# Refining an antibody Fv against a Methanoregula repeat protein

The target was a tetratricopeptide repeat protein from Methanoregula sp., or possibly one domain of it, and the binder was an antibody Fv of 223 residues.

Target sequence: MPDAFDLFNEATELAEQGQLDEALVLFRTLIRTDSNNASIWNNIGIIRFRQGKYIDAVNAFGQAADIDPQFTNALFNKSLALVHLKKDTEALRALDKVLKLNPHDKEAQSQHALIVQKMAHACEPLKTDSQSVQSQLRV

Starting design: VH: QVQLLESGAELARPGASVKLSCKASGYTSTSYIMQWVRQRPGQGLEWIGAIDLASGSTRYSQKFKGKATLTADTSSSTASMQLSSLASEDSAVYYCAREAGFDEYWGQGTSVTVSS VL: DIQMTQSPSSLSASLGGKVTITCKANQDIGKNLAWYQHKPGKGPRLLIYYAKFLQSGISSRFSGSGSGRDYSFSISNLEPEDAATYYCLQHFGDADTFGGGTKLEIK

Co-folded model of the target and the binder:
């Protein structure tokens, strides 16, 4: 049986190659025996986000942040998925946590301001090119 | 989108063997887990085992070790379960399910009847 | 194999009501638990994964919670189509294990 390190590396390589379903199967296998691993949950969230399954992405990113509250990359990713779900208030709460831990995070500052501006004008929901937003995801 | 094509109902005598098959189609991934579950008349669901189609790795319920043998043919995307030494308590509806990460697709069930 | 004790084995409830079903494992299963709906003549349907997450396409009237050995599943605002048998399934061990099931009737 390959060890967890080898399985994790294979899963990340598959995800990088765009083989999302294959990667997800391996990350699911890892969770069966290592369910308290924030990095695995964050990777599951990234895959679900790239599949357009934003509720599942929020669930996974949230689980990563519950395991490791200082995992600001998972919180940032969670905010991106929440915007796709039109849950702007929840996205701001996630970004507030990022900025509390990393006040100089320029990308988080910019994303926070953008959401606040959109909410203040109440004009349109945030519509982002899914390819552009996927490039913002943090490992 | 994903469809599971299950083999037909089986009627067998005690002591015989049967082989059930489950073929996944209409999907893009070649890597998944096929699970097998049964329900005897008037009873609850029982988990039998699972096979990883990419690796051939299997897991079995202790109750079904020696009773069920899981195999897979990745070229045809077909998973099979052989039930050996059939007895009346093996009369049940048998389900297969394709598991791809957290997504599941279930078959409608295949009846096996063992008549003495 | 891990033993799952599911309660109650059956229950009857009124439309618009709420029911709660429990499963207890004989060891810590780390939230590796799912809830299924099963109706006669159909395959099982996954409702809740990882103890608490709602599967895509499933009504938010279904919910799950729990950790360690103790897990709960609830259906709120009961509708006629909720009449079914419900099962928990643990995925922690080398073999998965179903609970005994709960048959829900709607009056």
């Amino acid at each position: 049986m390959p060890d967890a390190f080898d399985l994790f590396n294979e899963a990340t390589e598959l995800a990088e190659q765009g083989q999302l379903d294959e990667a997800l199967v391996l990350f699911r296998t890892l969770i069966r025996t290592d369910s308290n691993n924030a990095s695995i949950w964050n990777n599951i969230g990234i895959i679900r986000f790239r599949q357009g399954k934003y509720i599942d992405a929020v669930n996974a990113f949230g689980q990563a942040a519950d395991i490791d509250p200082q995992f600001t990359n998972a919180l940032f990713n969670k905010s991106l998925a929440l915007v796709h779900l039109k849950k702007d208030t929840e996205a701001l709460r996630a970004l507030d946590k990022v900025l509390k831990l990393n006040p100089h995070d320029k990308e988080a500052q910019s994303q926070h301001a953008l959401i606040v501006q959109k909410m203040a004008h109440a004009c349109e929901p945030l519509k982002t090119d899914s390819q552009s937003v996927q490039s913002q995801l943090r490992v | 989108q994903v469809q599971l094509l299950e083999s037909g109902a089986e009627l067998a005598r005690p002591g015989a063997s049967v082989k059930l098959s489950c073929k996944a189609s209409g999907y893009t991934s070649t890597s998944y887990i096929m699970q097998w579950v049964r329900q005897r008349p008037g009873q609850g669901l029982e988990w039998i085992g699972a096979i990883d189609l990419a690796s051939g790795s299997t897991r079995y319920s202790q109750k079904f070790k020696g009773k069920a043998t899981l195999t897979a043919d990745t070229s045809s995307s077909t998973a099979s379960m052989q039930l050996s030494s059939l007895a009346s308590e093996d009369s049940a509806v048998y389900y297969c399910a394709r598991e791809a990460g957290f997504d599941e697709y279930w078959g409608q069930g295949t009846s096996v009847t063992v008549s003495s | 194999d891990i033993q799952m004790t599911q309660s109650p084995s059956s229950l009857s409830a009124s439309l618009g009501g709420k029911v709660t079903i429990t499963c207890k494992a004989n060891q810590d299963i780390g939230k590796n638990l799912a809830w299924y709906q099963h109706k006669p003549g159909k395959g099982p349907r996954l409702l809740i994964y990882y103890a608490k997450f709602l599967q895509s396409g499933i009504s938010s009237r279904f919910s799950g919670s729990g950790s360690g050995r103790d897990y709960s599943f609830s259906i709120s605002n009961l509708e006629p189509e909720d009449a079914a048998t419900y099962y928990c399934l643990q995925h922690f061990g080398d073999a998965d294990t179903f609970g005994g099931g709960t048959k829900l009737e709607i009056k």

Every structure and outcome here came from a prediction model, and none was measured in an assay. Numbering runs sequentially along each chain, and antibody residues are marked heavy or light.

The starting design sat against a mostly helical surface rich in charged side chains. In CDR-H3, heavy Glu99 formed salt bridges with target Arg28 and Arg32, heavy Asp103 paired with target Arg48 and Lys53, and heavy Phe102 lay against target Leu24, Arg28, Trp41 and Ile44. Light His91 and Asp96 also converged on target Arg32, while light Tyr49, Tyr50, Lys52 and Phe53 covered target Trp41, Asp56, Asn59 and Gln63. Each mutant was made from the running best and compared with it.

## 1. Heavy Ala100Val

With heavy Ala100Val in CDR-H3, computed binding went up, and this mutant became the running best. Alanine had only grazed target Leu24 and Val25, whereas valine rested against target Asp21 and Val25. Heavy Ile33 also gained contact with target Val25. A small branched side chain probably filled this spot better, enough to offset heavy Glu99 losing its bridge to target Arg28 and heavy Phe102 leaving target Leu24 and Ile44.

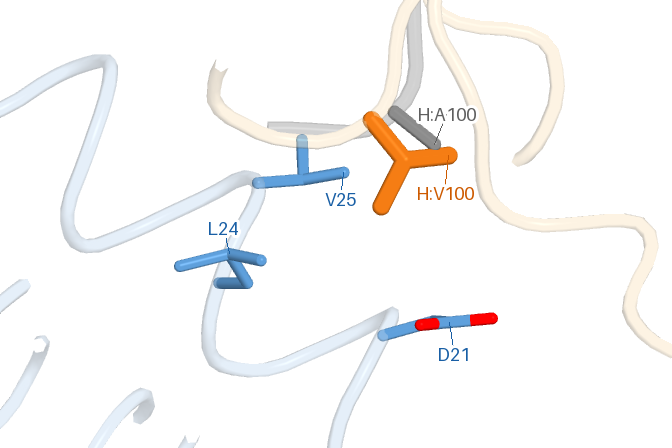
Heavy Ala100Val, with the old side chain in gray, the new one in orange, and target Asp21, Leu24 and Val25 in blue. The close-ups each come from a single predicted structure, whose polar contacts are dashed; a bond that most other predictions lack is treated as absent in the text.

## 2. Light Gly30Asn

Light Gly30Asn in CDR-L1 left predicted binding about the same and was not kept. Glycine had hydrogen-bonded to target Ser35 through its backbone. Asparagine bonded to target Ser35 and Asn36, while light Lys52 lost its hydrogen bond to target Gln63. Polar groups must give up water to pair with each other, which may explain why the new bonding brought no benefit.

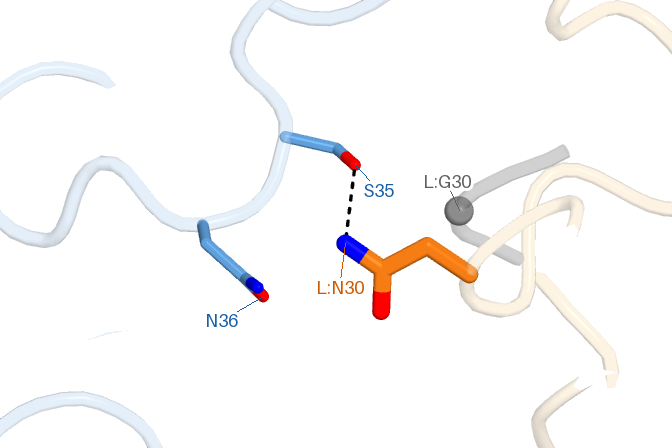
Light Gly30Asn beside target Ser35 and Asn36.

## 3. Light Tyr50Asp

The CDR-L2 replacement light Tyr50Asp was strongly disfavored by the calculation, so tyrosine stayed. Its ring had spanned target Ser35, Trp41 and Gln63. Aspartate retained only the tryptophan contact and added a salt bridge to target Arg28, and light Lys52 lost its bond to target Gln63. The charge pair apparently could not make up for a broad aromatic surface.

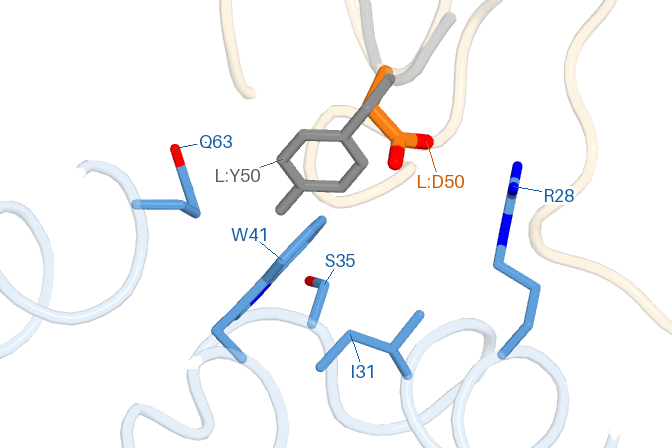
Light Tyr50Asp among target Arg28, Ile31, Ser35, Trp41 and Gln63.

## 4. Light Gly30Val

Light Gly30Val made no appreciable difference to computed binding, and glycine was retained. Valine leaned on target Ser35 in place of the backbone hydrogen bond, and light Asn32 picked up a bond to that serine. The link from light Lys52 to target Gln63 disappeared again. With both a polar and a nonpolar replacement tolerated, light position 30 seemed undemanding.

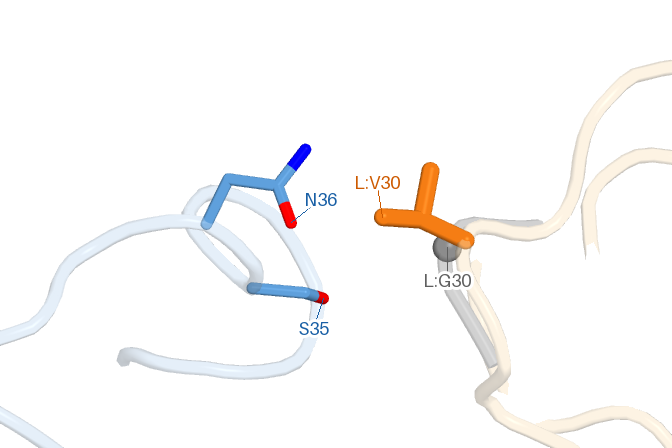
Light Gly30Val next to target Ser35 and Asn36.

## 5. Light His91Gln

Predicted binding was stronger with light His91Gln in CDR-L3, and the replacement joined heavy Val100 in the running best. Histidine had lain against target Arg28. Glutamine hydrogen-bonded to it instead, while preserving the backbone bond to target Arg32. Light Gly93 gained a backbone-to-backbone bond with target Arg32, although heavy Ser29 lost a hydrogen bond to target Glu22. The flexible amide plausibly offered arginine a better-placed acceptor and helped the loop settle.

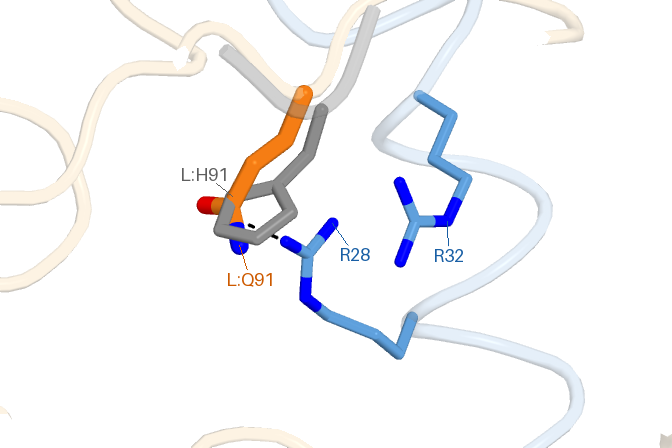
Light His91Gln with target Arg28 and Arg32.

## 6. Light Tyr49Gly

Light Tyr49Gly, in the framework just before CDR-L2, sent computed binding sharply down and was discarded. Tyrosine had hydrogen-bonded to target Asp56 and Asn59, while glycine made no lasting contact. Heavy Phe102 now touched target Ile44 and light Phe53 touched target Trp41, but these gains evidently did not compensate. A framework residue can be a working part of an interface.

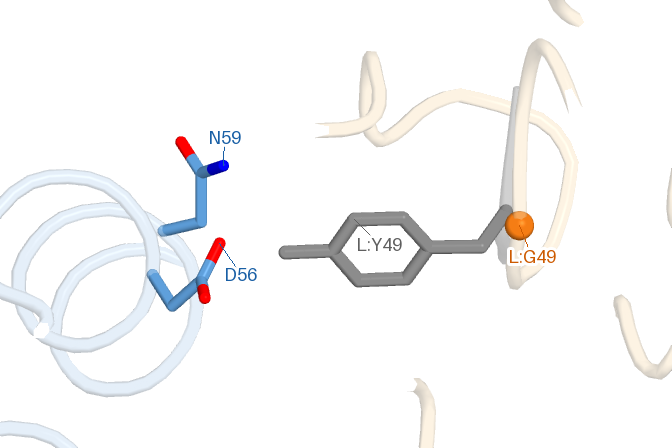
Light Tyr49Gly opposite target Asp56 and Asn59.

## 7. Light Phe92Leu

The calculation was indifferent to light Phe92Leu in CDR-L3, and the running best stood. Phenylalanine had pressed against target Arg32, whereas leucine only brushed it. That packing probably contributed little, perhaps because the arginine was already held by salt bridges and backbone hydrogen bonds.

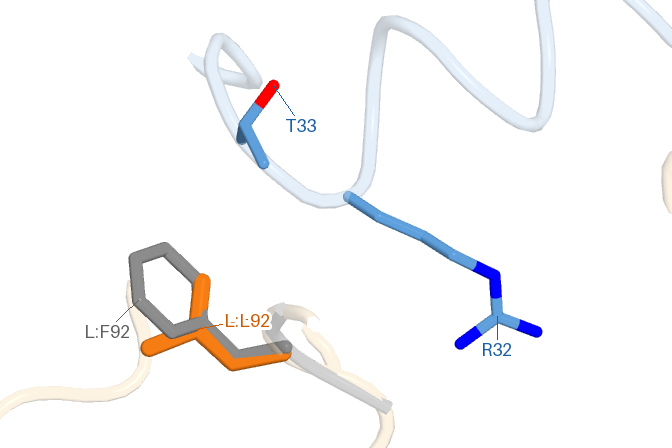
Light Phe92Leu near target Arg32 and Thr33.

## 8. Light Tyr49Leu

Light Tyr49Leu gave much weaker predicted binding and was dropped. Leucine touched target Arg28 but could not reproduce tyrosine's hydrogen bonds to target Asp56 and Asn59. Elsewhere, heavy Glu99 and the backbone of heavy Gly101 engaged target Arg28, and heavy Phe102 reached target Leu24, while light Gly93 lost its bond to target Arg32. Hydrophobic bulk alone seemed a poor substitute for a long ring with a polar tip.

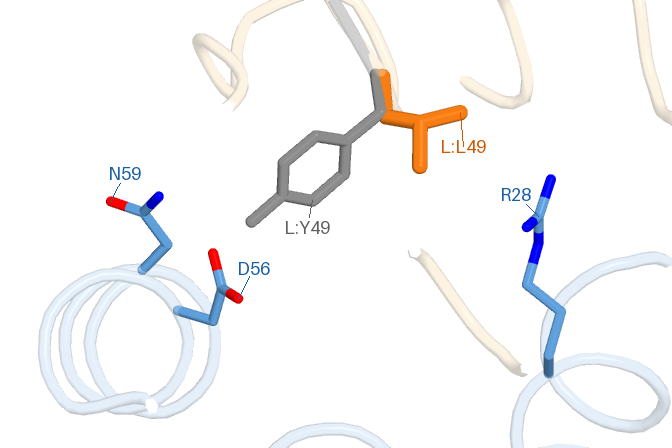
Light Tyr49Leu with target Arg28, Asp56 and Asn59.

## 9. Light Asn32Phe

Computed binding went far down with light Asn32Phe in CDR-L1, so asparagine remained. It had sat just within reach of target Arg28, Ile31, Arg32 and Ser35. Phenylalanine packed against the last three, but light Gly30 and Tyr50 lost their contacts with target Ser35, and light Gly93 lost its bond to target Arg32. The ring likely crowded the site, gaining its own contacts at its neighbors' expense.

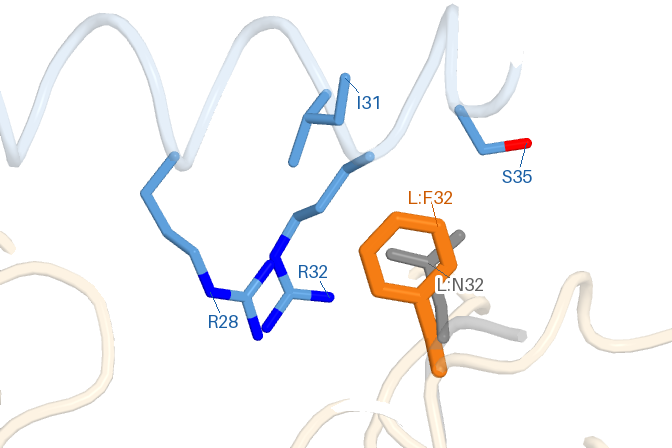
Light Asn32Phe amid target Arg28, Ile31, Arg32 and Ser35.

## 10. Light Phe53His

Light Phe53His in CDR-L2 was disfavored by the calculation and set aside. Like phenylalanine, histidine lay against target Asn59. It also hydrogen-bonded to target Gln63 as light Lys52 let go of that residue, and light Tyr50 gained a bond to the backbone of target Ser35. These contacts did not readily explain the decline, though a smaller, more polar ring may have covered the surface less well.

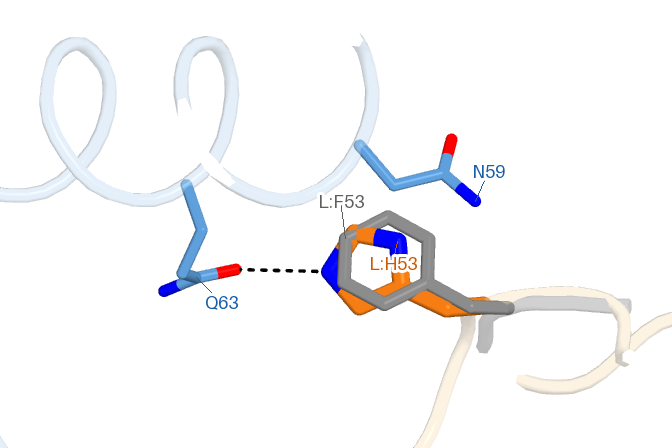
Light Phe53His beside target Asn59 and Gln63.

## 11. Heavy Gly101His

With heavy Gly101His in CDR-H3, predicted binding was far weaker, and the mutant was not carried forward. Glycine had made only glancing contact with target Leu24 and Arg28. Histidine reached target Leu24 and Ile44, and heavy Glu99 regained its bridge to target Arg28, but heavy Phe102 came away from target Trp41. The loop may have needed glycine's small size or backbone freedom to seat properly.

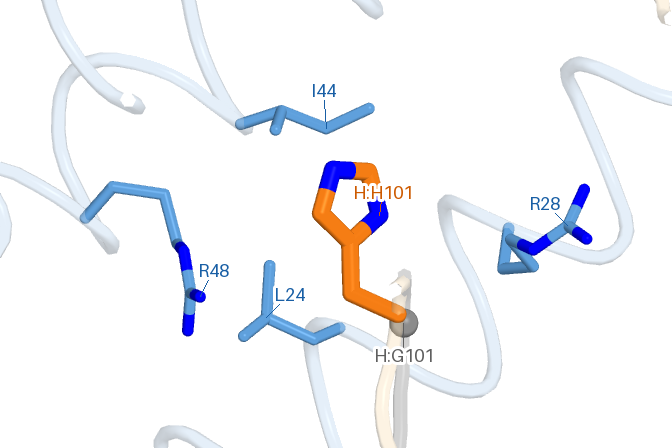
Heavy Gly101His among target Leu24, Arg28, Ile44 and Arg48.

## 12. Light Phe53Tyr

Computed binding held about level with light Phe53Tyr, leaving the running best as it was. Tyrosine preserved the packing against target Asn59 and added hydrogen bonds to that residue's backbone and to target Gln63. Light Lys52 lost its own bond to the glutamine, just as it had with histidine, so that loss alone was unlikely to explain the histidine result. The six-membered ring seemed to be what mattered.

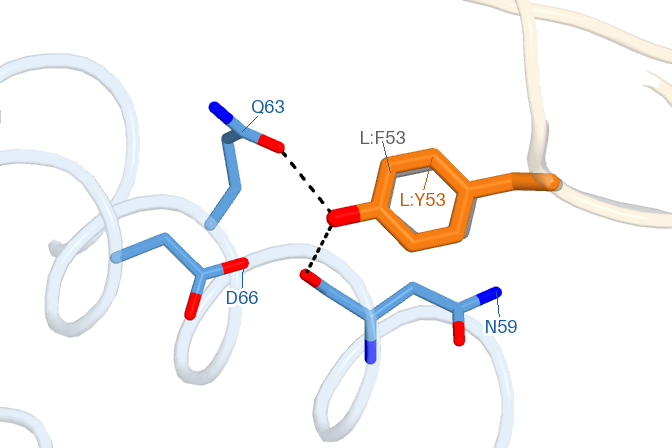
Light Phe53Tyr with target Asn59, Gln63 and Asp66.

## 13. Light Phe92Tyr

Light Phe92Tyr was neither favored nor disfavored by the calculation, and phenylalanine stayed. Both rings rested on target Arg32, and the added hydroxyl found no target partner. Together with the leucine mutant, this suggested that the position accepted a range of bulky side chains.

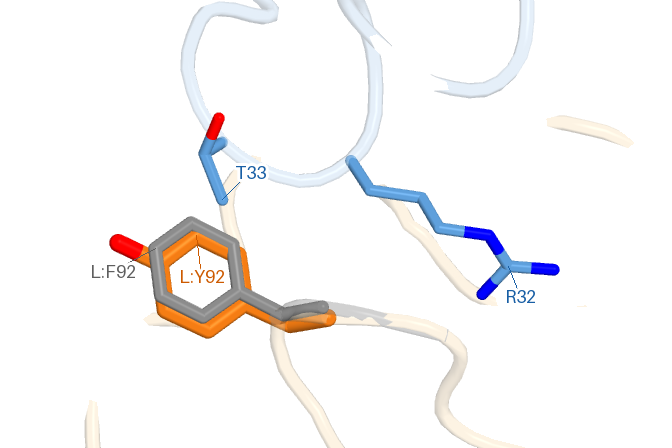
Light Phe92Tyr alongside target Arg32 and Thr33.

## 14. Heavy Val100Phe

Heavy Val100Phe drove computed binding steeply down and was rejected. In the running best, valine by now sat against target Asp21 and Leu24. Phenylalanine kept only the aspartate contact, while heavy Phe102 gained one with target Ile44. Growing from alanine to valine had helped, but a large rigid ring apparently exceeded what this spot could accommodate.

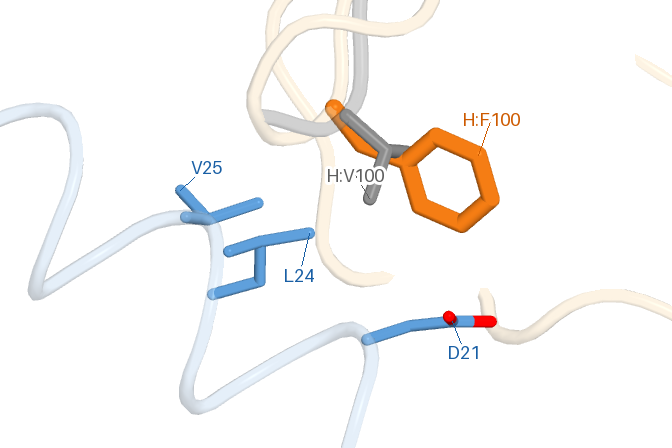
Heavy Val100Phe facing target Asp21, Leu24 and Val25.

## 15. Heavy Val100Asn

Predicted binding was weaker with heavy Val100Asn, so valine remained. Asparagine exchanged the packing against target Asp21 and Leu24 for a hydrogen bond to the aspartate. Heavy Phe102 shifted from target Trp41 to Leu24 and Ile44, and light Asn32 bonded to target Arg28. Meanwhile, light Lys52 lost its salt bridge to target Asp66, and light Gly93 its bond to target Arg32. Since asparagine is close to valine in size, nonpolar character or branching probably mattered too.

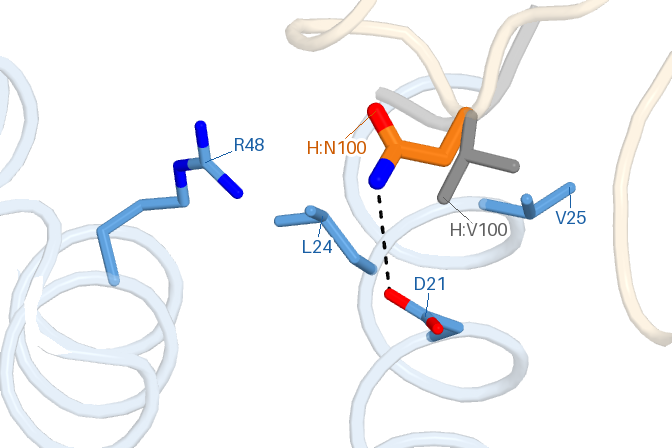
Heavy Val100Asn with target Asp21, Leu24, Val25 and Arg48.

## 16. Light Tyr49Ser

Light Tyr49Ser brought computed binding down and was not adopted. The hydrogen bonds to target Asp56 and Asn59 vanished, and serine found no stable partner on the target, although light Phe53 gained contact with target Trp41. Serine has a hydroxyl, as tyrosine does, but presumably held it too close to the backbone to cross the gap.

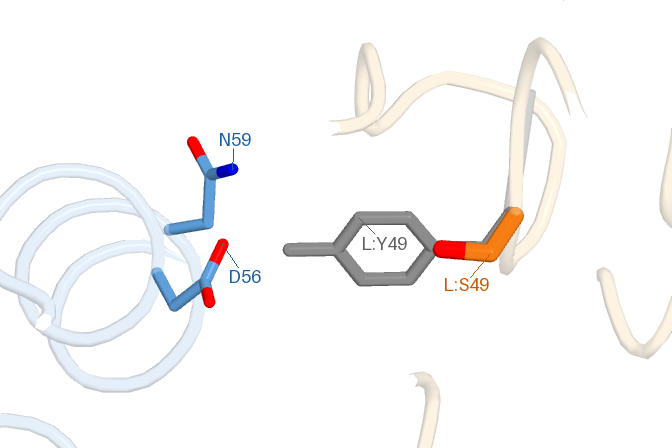
Light Tyr49Ser across from target Asp56 and Asn59.

## 17. Light Phe53Asp

The calculation heavily disfavored light Phe53Asp, and the running best was unchanged. Phenylalanine had covered target Asn59, but the mutant could not be placed reliably, so its contacts were unknown. Losing the ring and bringing a negative charge toward a helix bearing target Asp56 and Asp66 were both possible causes.

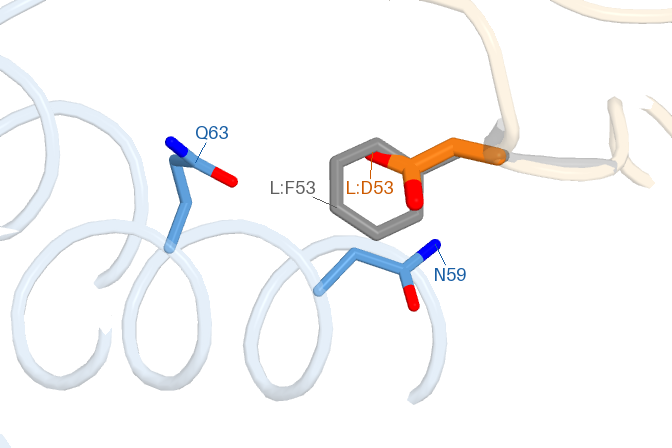
Light Phe53Asp laid onto the earlier design's pose, with target Asn59 and Gln63.

## The final design

The best design overall carried heavy Ala100Val/light His91Gln. Its predicted binding was much stronger than that of the starting design, and its interface was modelled with confidence.

Final sequence: VH: QVQLLESGAELARPGASVKLSCKASGYTSTSYIMQWVRQRPGQGLEWIGAIDLASGSTRYSQKFKGKATLTADTSSSTASMQLSSLASEDSAVYYCAREVGFDEYWGQGTSVTVSS VL: DIQMTQSPSSLSASLGGKVTITCKANQDIGKNLAWYQHKPGKGPRLLIYYAKFLQSGISSRFSGSGSGRDYSFSISNLEPEDAATYYCLQQFGDADTFGGGTKLEIK

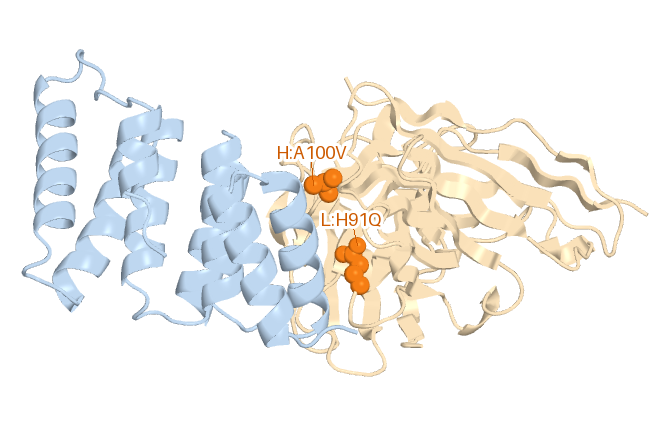
The whole final complex, with the target in pale blue, the binder in pale orange and the side chains that differ from the start as orange spheres.

## What this target wants from a binder

The predictions favored acidic and hydrogen-bonding partners for the target's basic residues. Heavy Glu99, light Asp96 and the CDR-L3 backbone held target Arg32, and heavy Asp103 paired with target Arg48 and Lys53, although these acidic residues were never replaced to test their worth. Opposite target Arg28, glutamine was preferred to histidine at light position 91.

Aromatic side chains were favored across target Trp41, Asp56, Asn59 and Gln63: tyrosine at light positions 49 and 50, and phenylalanine or tyrosine at light position 53. Heavy Phe102, also never replaced, completed the packing around target Trp41. Beside target Asp21 and Leu24, a compact, nonpolar valine did best at heavy position 100. Light positions 30 and 92 tolerated the replacements tried without gaining from them.

The calculation disfavored bulky rings at heavy positions 100 and 101 and light position 32, asparagine at heavy position 100, and every smaller substitute tried for light Tyr49, Tyr50 or Phe53. A new hydrogen bond or salt bridge was a poor trade when it cost a side chain that already fitted the surface.